Scientist: The target is a carrier domain-containing protein from Candidatus Uhrbacteria, possibly just one domain of it, and the binder is a 92-residue minibinder.

Target sequence: MVTRQKLVVELIELICTTLHLEDDKDFKIIETTGLFTDIGIDSLDEADLAMAIEERFGISVRTDEIPKASETTVSNLVDLVMAKLATKTS

Starting design: SLEEARRRAEVLVEVEELVRLAERAIEEGAPPEIIEGYLDPIIYLLAKYISYPLLYSVLMEIYERNYDKLSPEIREFLEKRIAKVARRIAAQ

How does the design sit on the target?

Colleague: Nothing here is measured; the structures and all changes in binding are a model's predictions. On binder helix 2, Asp40 and Ile43 meet target Ser43, Tyr44 lies against target Glu46, Ala47 and Thr63, and Lys48 pairs with target Glu54. From helix 3, Tyr52 reaches target Asp48. On helix 4, Arg81, Lys84 and Arg88 face the target's acidic Asp42, Asp45 and Asp48, while Val85 rests on target Leu44.

Scientist: What happens with V19I/A91Y?

Colleague: Neither binder Val19, in helix 1, nor Ala91, in helix 4, has a lasting contact with the target. Predicted affinity is about unchanged. The new side chains find no stable partner either, which probably explains it, though binder Leu45 loses its contact with target Thr63. The starting design remains the parent sequence, on which further mutations are made.

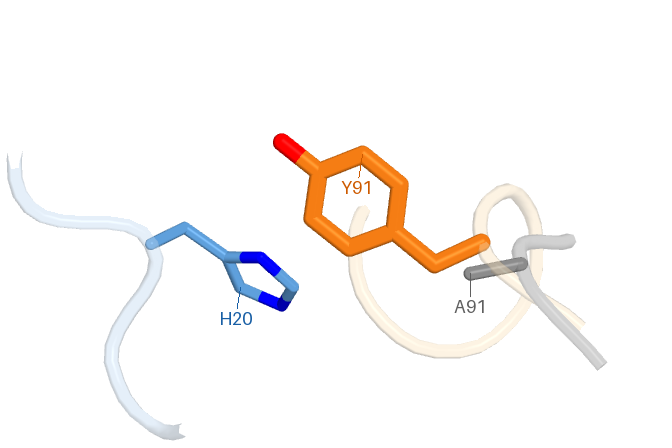
Binder mutation A91Y is shown near target His20, with the old side chain gray, the new one orange and the target blue. In every panel, a dashed line is a polar contact in that particular model; the description keeps to bonds found in a majority of the models.

Scientist: And A47M/K48L, in helix 2?

Colleague: Binder Ala47 only grazes target Leu44, Ala47 and Met51. Binder Lys48 leans on target Ala50, forms a salt bridge with Glu54 and hydrogen-bonds to the backbone of Val61. This mutant is a far poorer predicted binder. It has no reliable placement on the target, so there are no new contacts to read. Leucine cannot make lysine's polar bonds, and methionine may crowd the interface, but their effects can't be separated.

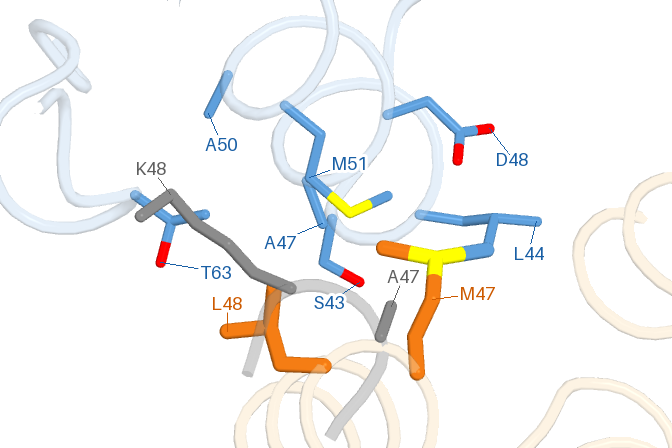
Binder mutations A47M/K48L are shown with target residues including Ala47, Ala50 and Met51.

Scientist: What about D40Q/A47F?

Colleague: Binder Asp40 sits against target Ser43 and hydrogen-bonds to it, while binder Ala47 makes those same glancing contacts. The calculation strongly disfavors the pair. No trustworthy pose emerges. The ring may be too large for the site, or glutamine may be a poor partner for the serine.

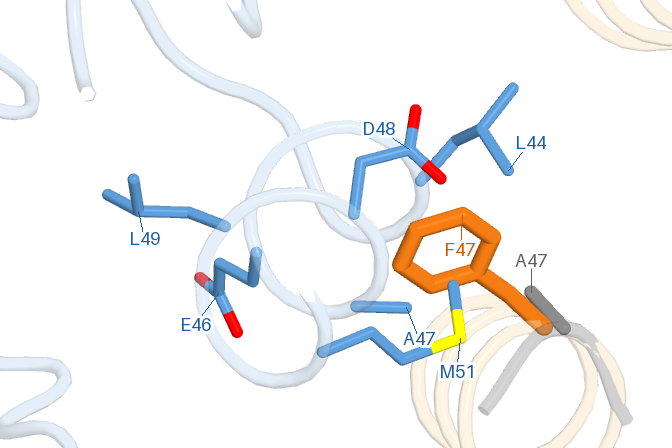
Binder mutation A47F, with the mutant laid onto the parent's pose, appears near target Leu44, Ala47, Asp48 and Met51.

Scientist: How does D40E/K84W fare?

Colleague: Besides the binder aspartate at target Ser43, this replaces binder Lys84, which bridges target Asp42 and Asp45 and lies along Leu44. Predicted affinity is much lower. The binding geometry is uncertain, so I can only suggest causes: glutamate keeps the charge but changes the reach, and tryptophan puts a neutral ring beside two acids.

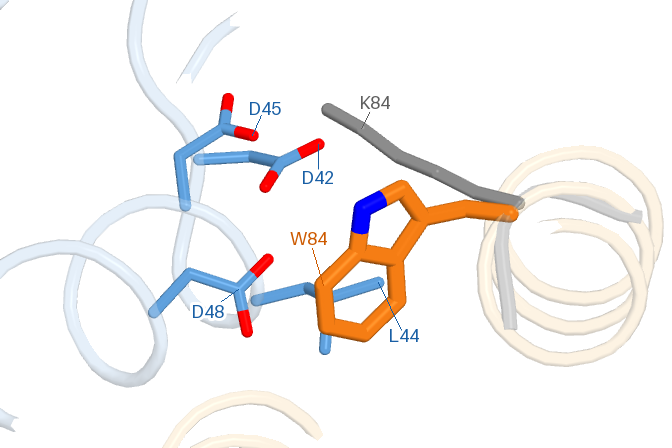
Binder mutation K84W, superimposed on the parent's pose, is shown with target Asp42, Leu44, Asp45 and Asp48.

Scientist: What does A47V do alone?

Colleague: It adds two methyl groups to the binder alanine that skims target Leu44, Ala47 and Met51. The mutant is predicted to bind far more weakly. Valine does press against target Ala47, but binder Tyr44 loses target Glu46 and Ala47, and binder Ile43 loses target Ser43. New contacts, including a salt bridge from binder Lys80 to target Asp42, don't compensate. I infer that valine wedges helix 2 out of position. A lightly touching residue doesn't necessarily have room to grow.

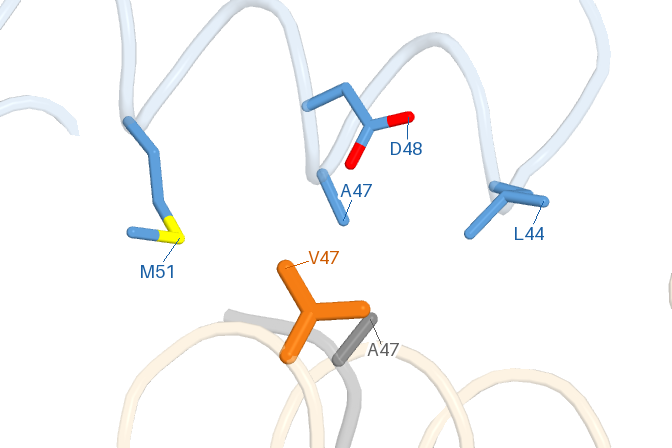
Binder mutation A47V is shown with target Leu44, Ala47, Asp48 and Met51.

Scientist: And D40L/Y49W?

Colleague: Both are in binder helix 2, where Asp40 bonds to target Ser43 and Tyr49 just brushes target Val61, Arg62 and Thr63. The calculation heavily disfavors this mutant, so the parent sequence is still the starting design. The model can't place it with confidence. Leucine's side chain cannot hydrogen-bond to the serine, which is a plausible cause, although the tryptophan could contribute.

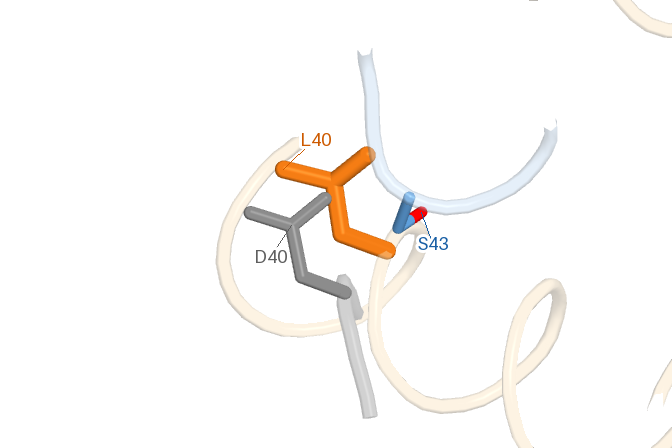
Binder mutation D40L is shown beside target Ser43.

Scientist: What about Y52K?

Colleague: Binder Tyr52, in helix 3, rests against target Leu44 and hydrogen-bonds to Asp48. Predicted affinity is much higher with lysine, and this becomes the parent sequence. Lys52 gives up the leucine contact but forms a salt bridge with target Asp48. Elsewhere, binder Lys84 settles against target Asp42, and binder Leu45 slips off target Thr63. A full positive charge probably suits this acidic patch better than a neutral hydroxyl.

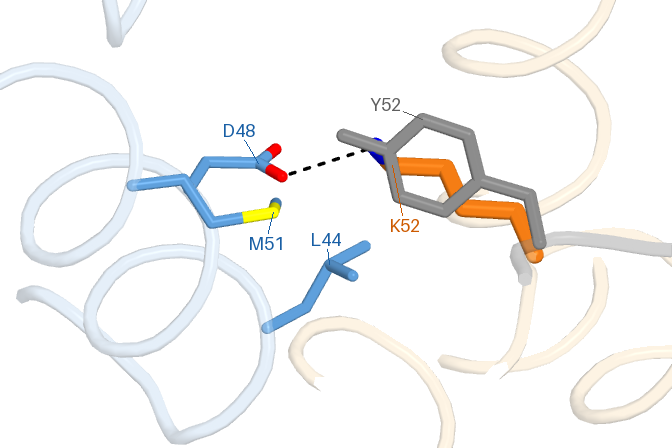
Binder mutation Y52K is shown with target Leu44, Asp48 and Met51.

Scientist: How about R81A/V85I, in helix 4?

Colleague: Binder Arg81 lies against target Asp42 in a salt bridge, and binder Val85 touches target Leu44. The mutant is predicted to bind about as tightly as the parent sequence and isn't carried forward. Ile85 keeps the leucine contact, while Ala81 holds on to nothing. That bridge may be dispensable because binder Lys84 also pairs with target Asp42, or isoleucine may offset its loss.

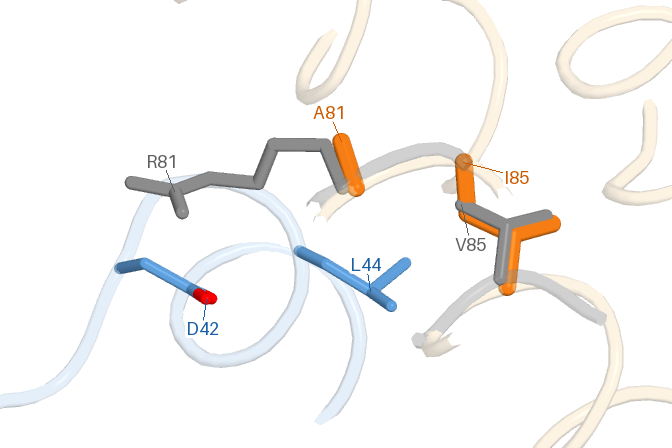
Binder mutations R81A/V85I are shown with target Asp42 and Leu44.

Scientist: What comes of L45F/K84E?

Colleague: Binder Leu45, in helix 2, now scarcely reaches target Thr63, while binder Lys84 pairs with target Asp42 and Asp45 and touches Leu44. The result is a much poorer predicted binder. Phe45 makes contact with the threonine, but Glu84 retains only the leucine. Putting a negative charge beside two aspartates is the likelier cause, though this pair doesn't isolate it.

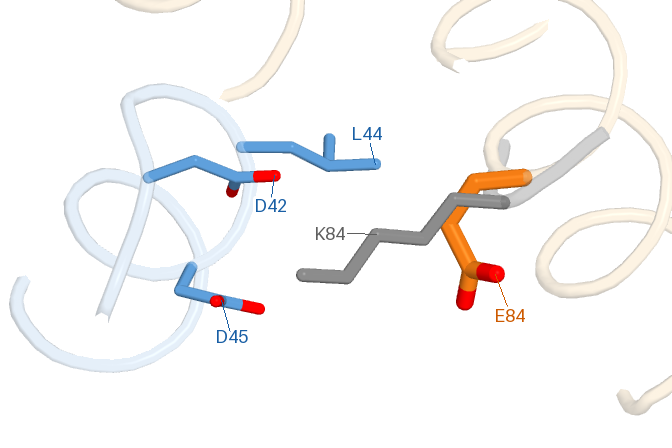
Binder mutation K84E is shown with target Asp42, Leu44 and Asp45.

Scientist: And V19I by itself?

Colleague: Binder Val19 has no persistent partner on the target. Predicted affinity stays about level, and the parent sequence keeps valine. Isoleucine makes no lasting contact either, so this conservative mutation probably goes unfelt at the interface.

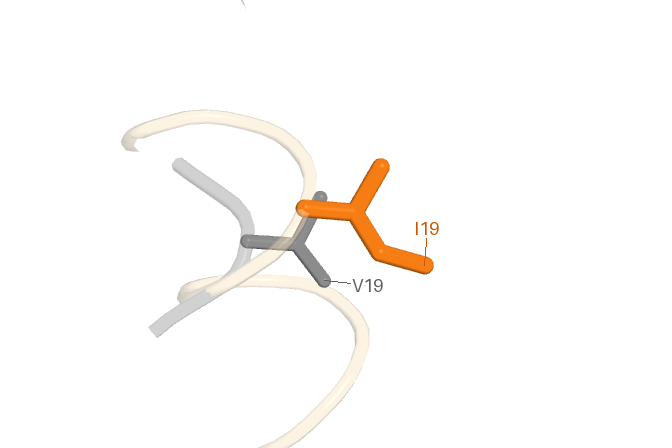
Binder mutation V19I is shown with no target residue near enough to draw.

Scientist: What does K84A do?

Colleague: It trims away the binder side chain that spans target Asp42, Leu44 and Asp45. The mutant is predicted to bind more weakly. Alanine loses both salt bridges and only grazes target Leu44, which binder Arg88 now contacts. As a single mutation, it shows that the lysine contributes, probably through both charge and reach.

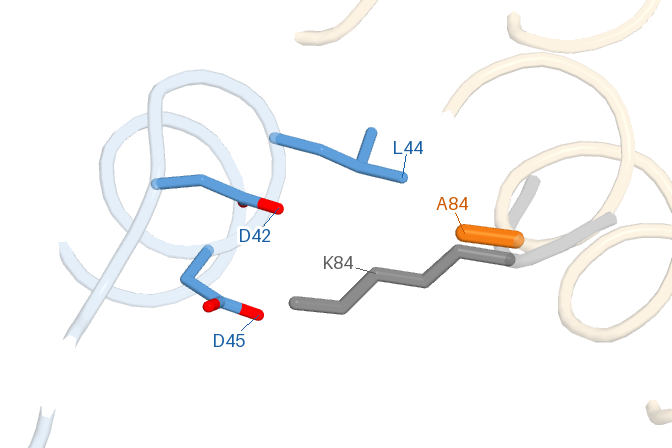
Binder mutation K84A is shown near target Asp42, Leu44 and Asp45.

Scientist: And K52I?

Colleague: Binder Lys52 holds its salt bridge with target Asp48. The calculation strongly disfavors isoleucine there. It makes only faint contact with target Leu44, and binder Arg88 also loses its bridge to target Asp45. A branched hydrocarbon apparently can't stand in for the charge.

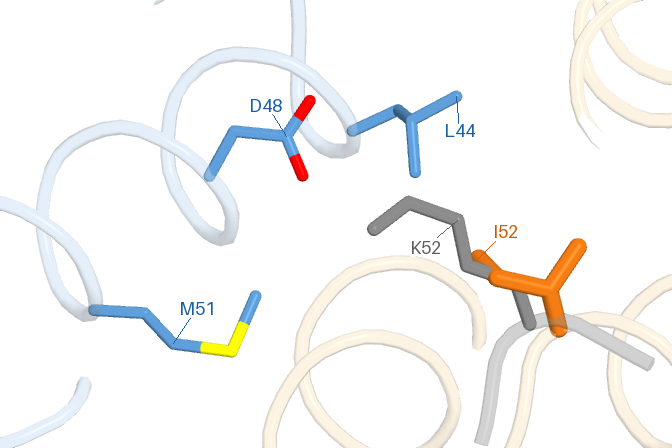
Binder mutation K52I is shown near target Leu44, Asp48 and Met51.

Scientist: How does K84Y fare?

Colleague: The old residue is again the binder lysine that lies over target Leu44 and pairs with Asp42 and Asp45. Predicted affinity is far lower. Tyrosine still touches all three and hydrogen-bonds to target Asp45, and binder Lys52 and Arg88 both gain contact with target Leu44. Those contacts seem not to replace the lost salt bridges, and they don't explain why tyrosine fares worse than alanine.

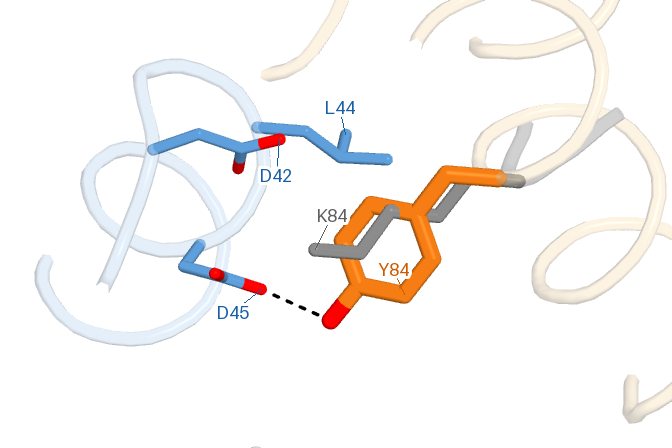
Binder mutation K84Y is shown beside target Asp42, Leu44 and Asp45.

Scientist: What about K52A?

Colleague: This shortens the binder lysine paired with target Asp48 to a methyl group. The mutant is a far poorer predicted binder, so Y52K remains the parent sequence. Ala52 has no stable contact, and binder Arg88's new contact with target Leu44 doesn't rescue it. Tyrosine, isoleucine and alanine all trail lysine badly despite their different sizes, which points to the salt bridge.

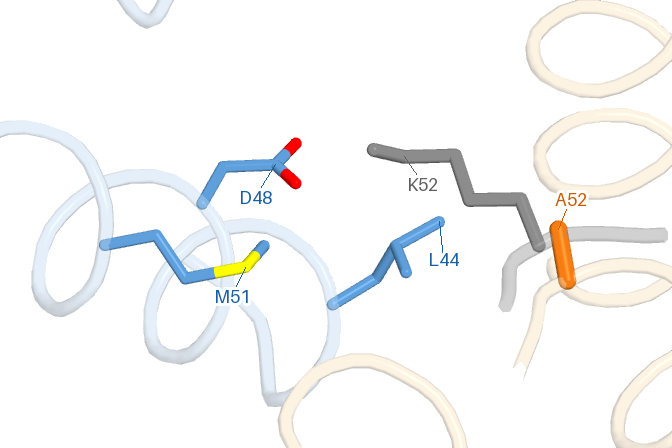
Binder mutation K52A is shown beside target Leu44, Asp48 and Met51.

Scientist: And Y44L/A91Y?

Colleague: Binder Tyr44, in helix 2, lies against target Glu46, Ala47 and Thr63, while binder Ala91 has no regular partner. This mutant is predicted to bind more tightly and becomes the parent sequence. The binder's new Leu44 keeps the same neighbors, and Tyr91 rests on target His20. Binder Lys48 leaves target Met51 and meets Thr63, and binder Tyr49 both touches that threonine and hydrogen-bonds to its backbone. The smaller leucine may let helix 2 settle while Tyr91 extends the interface. Neither gets sole credit, since A91Y's earlier neutral showing came with another mutation and another parent sequence.

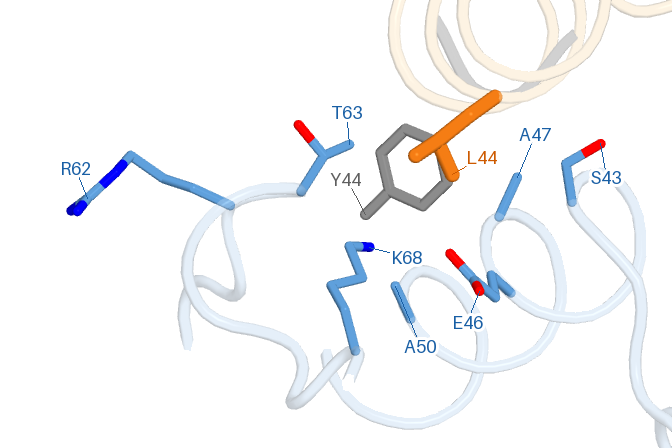
Binder mutation Y44L is shown with target residues including Glu46, Ala47 and Thr63.

Scientist: What happens with A47R/K48Y?

Colleague: Binder Ala47 still skims target Leu44, Ala47 and Met51. Binder Lys48 touches target Ala50 and Thr63 and bonds to Glu54 and the Val61 backbone. Predicted affinity is much lower. Arg47 reaches target Leu44 and forms a salt bridge with Asp48, but binder Lys52 loses its own bridge to that aspartate. Tyr48 touches only target Met51, and binder Tyr49 lets go of target Thr63. Arginine may merely displace an existing partner while tyrosine forfeits the lysine's bonds; either could dominate.

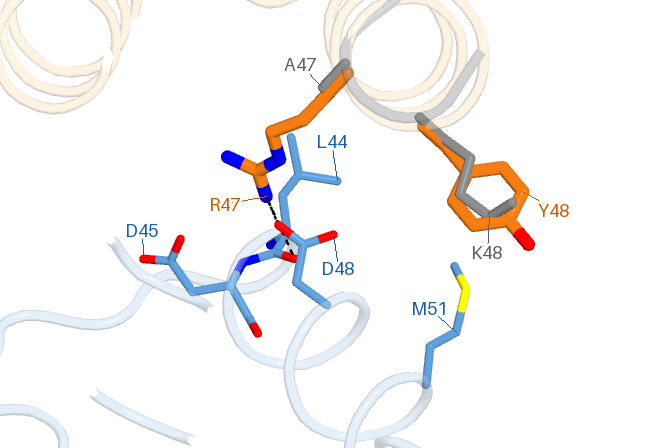
Binder mutations A47R/K48Y, with the old binder laid onto the new pose, appear with target Leu44, Asp45, Asp48 and Met51.

Scientist: And D40V?

Colleague: Binder Asp40 still nestles against target Ser43 and hydrogen-bonds to it. The calculation strongly disfavors the mutation. Valine hardly reaches the serine, and binder Tyr49 loses its hydrogen bond to the backbone of target Thr63. The site probably wants a short hydrogen-bond acceptor, which also fits the double mutants carrying glutamine, glutamate or leucine there.

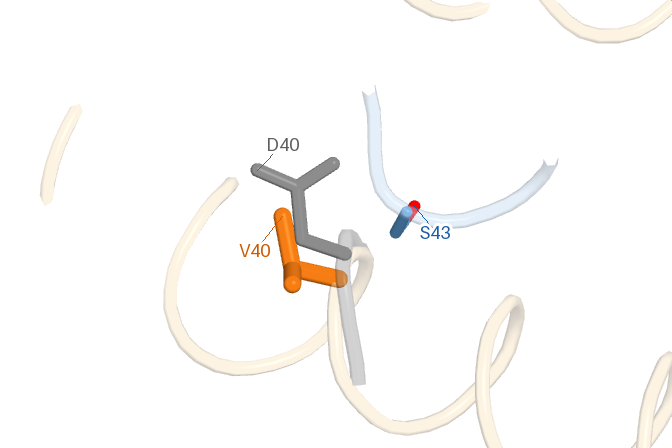
Binder mutation D40V is shown with target Ser43.

Scientist: Which design comes out best overall?

Colleague: The one carrying Y44L/Y52K/A91Y. It is a far better predicted binder than the starting design, and its interface is modelled with confidence.

Final sequence: SLEEARRRAEVLVEVEELVRLAERAIEEGAPPEIIEGYLDPIILLLAKYISKPLLYSVLMEIYERNYDKLSPEIREFLEKRIAKVARRIAYQ

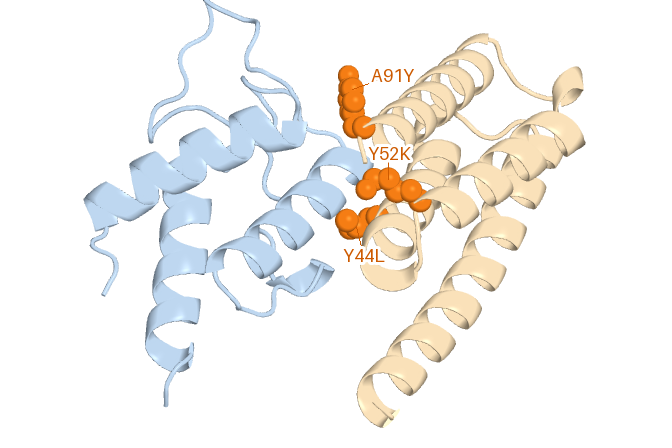
The whole final complex is shown with the target pale blue, the binder pale orange and the Y44L/Y52K/A91Y side chains as orange spheres.

Scientist: So what does this target want from a binder?

Colleague: The predictions favor long, positive side chains facing its acids: binder Lys52 at target Asp48, and binder Lys84 at target Asp42 and Asp45. Binder Arg88 joins that network and binder Lys48 pairs with target Glu54, though neither is mutated alone. Binder Arg81 looks less essential.

The favored design also sets nonpolar binder Ile43 and Val85 against target Leu44, and keeps the short, polar binder Asp40 at target Ser43. Binder Leu44 and Tyr91 are favored together, with the tyrosine on target His20 and binder Tyr49 bonding to target Thr63.

The predictions argue against enlarging binder Ala47, replacing binder Asp40, or removing the positive charge at binder positions 52 and 84, even when the substitute brings new contacts.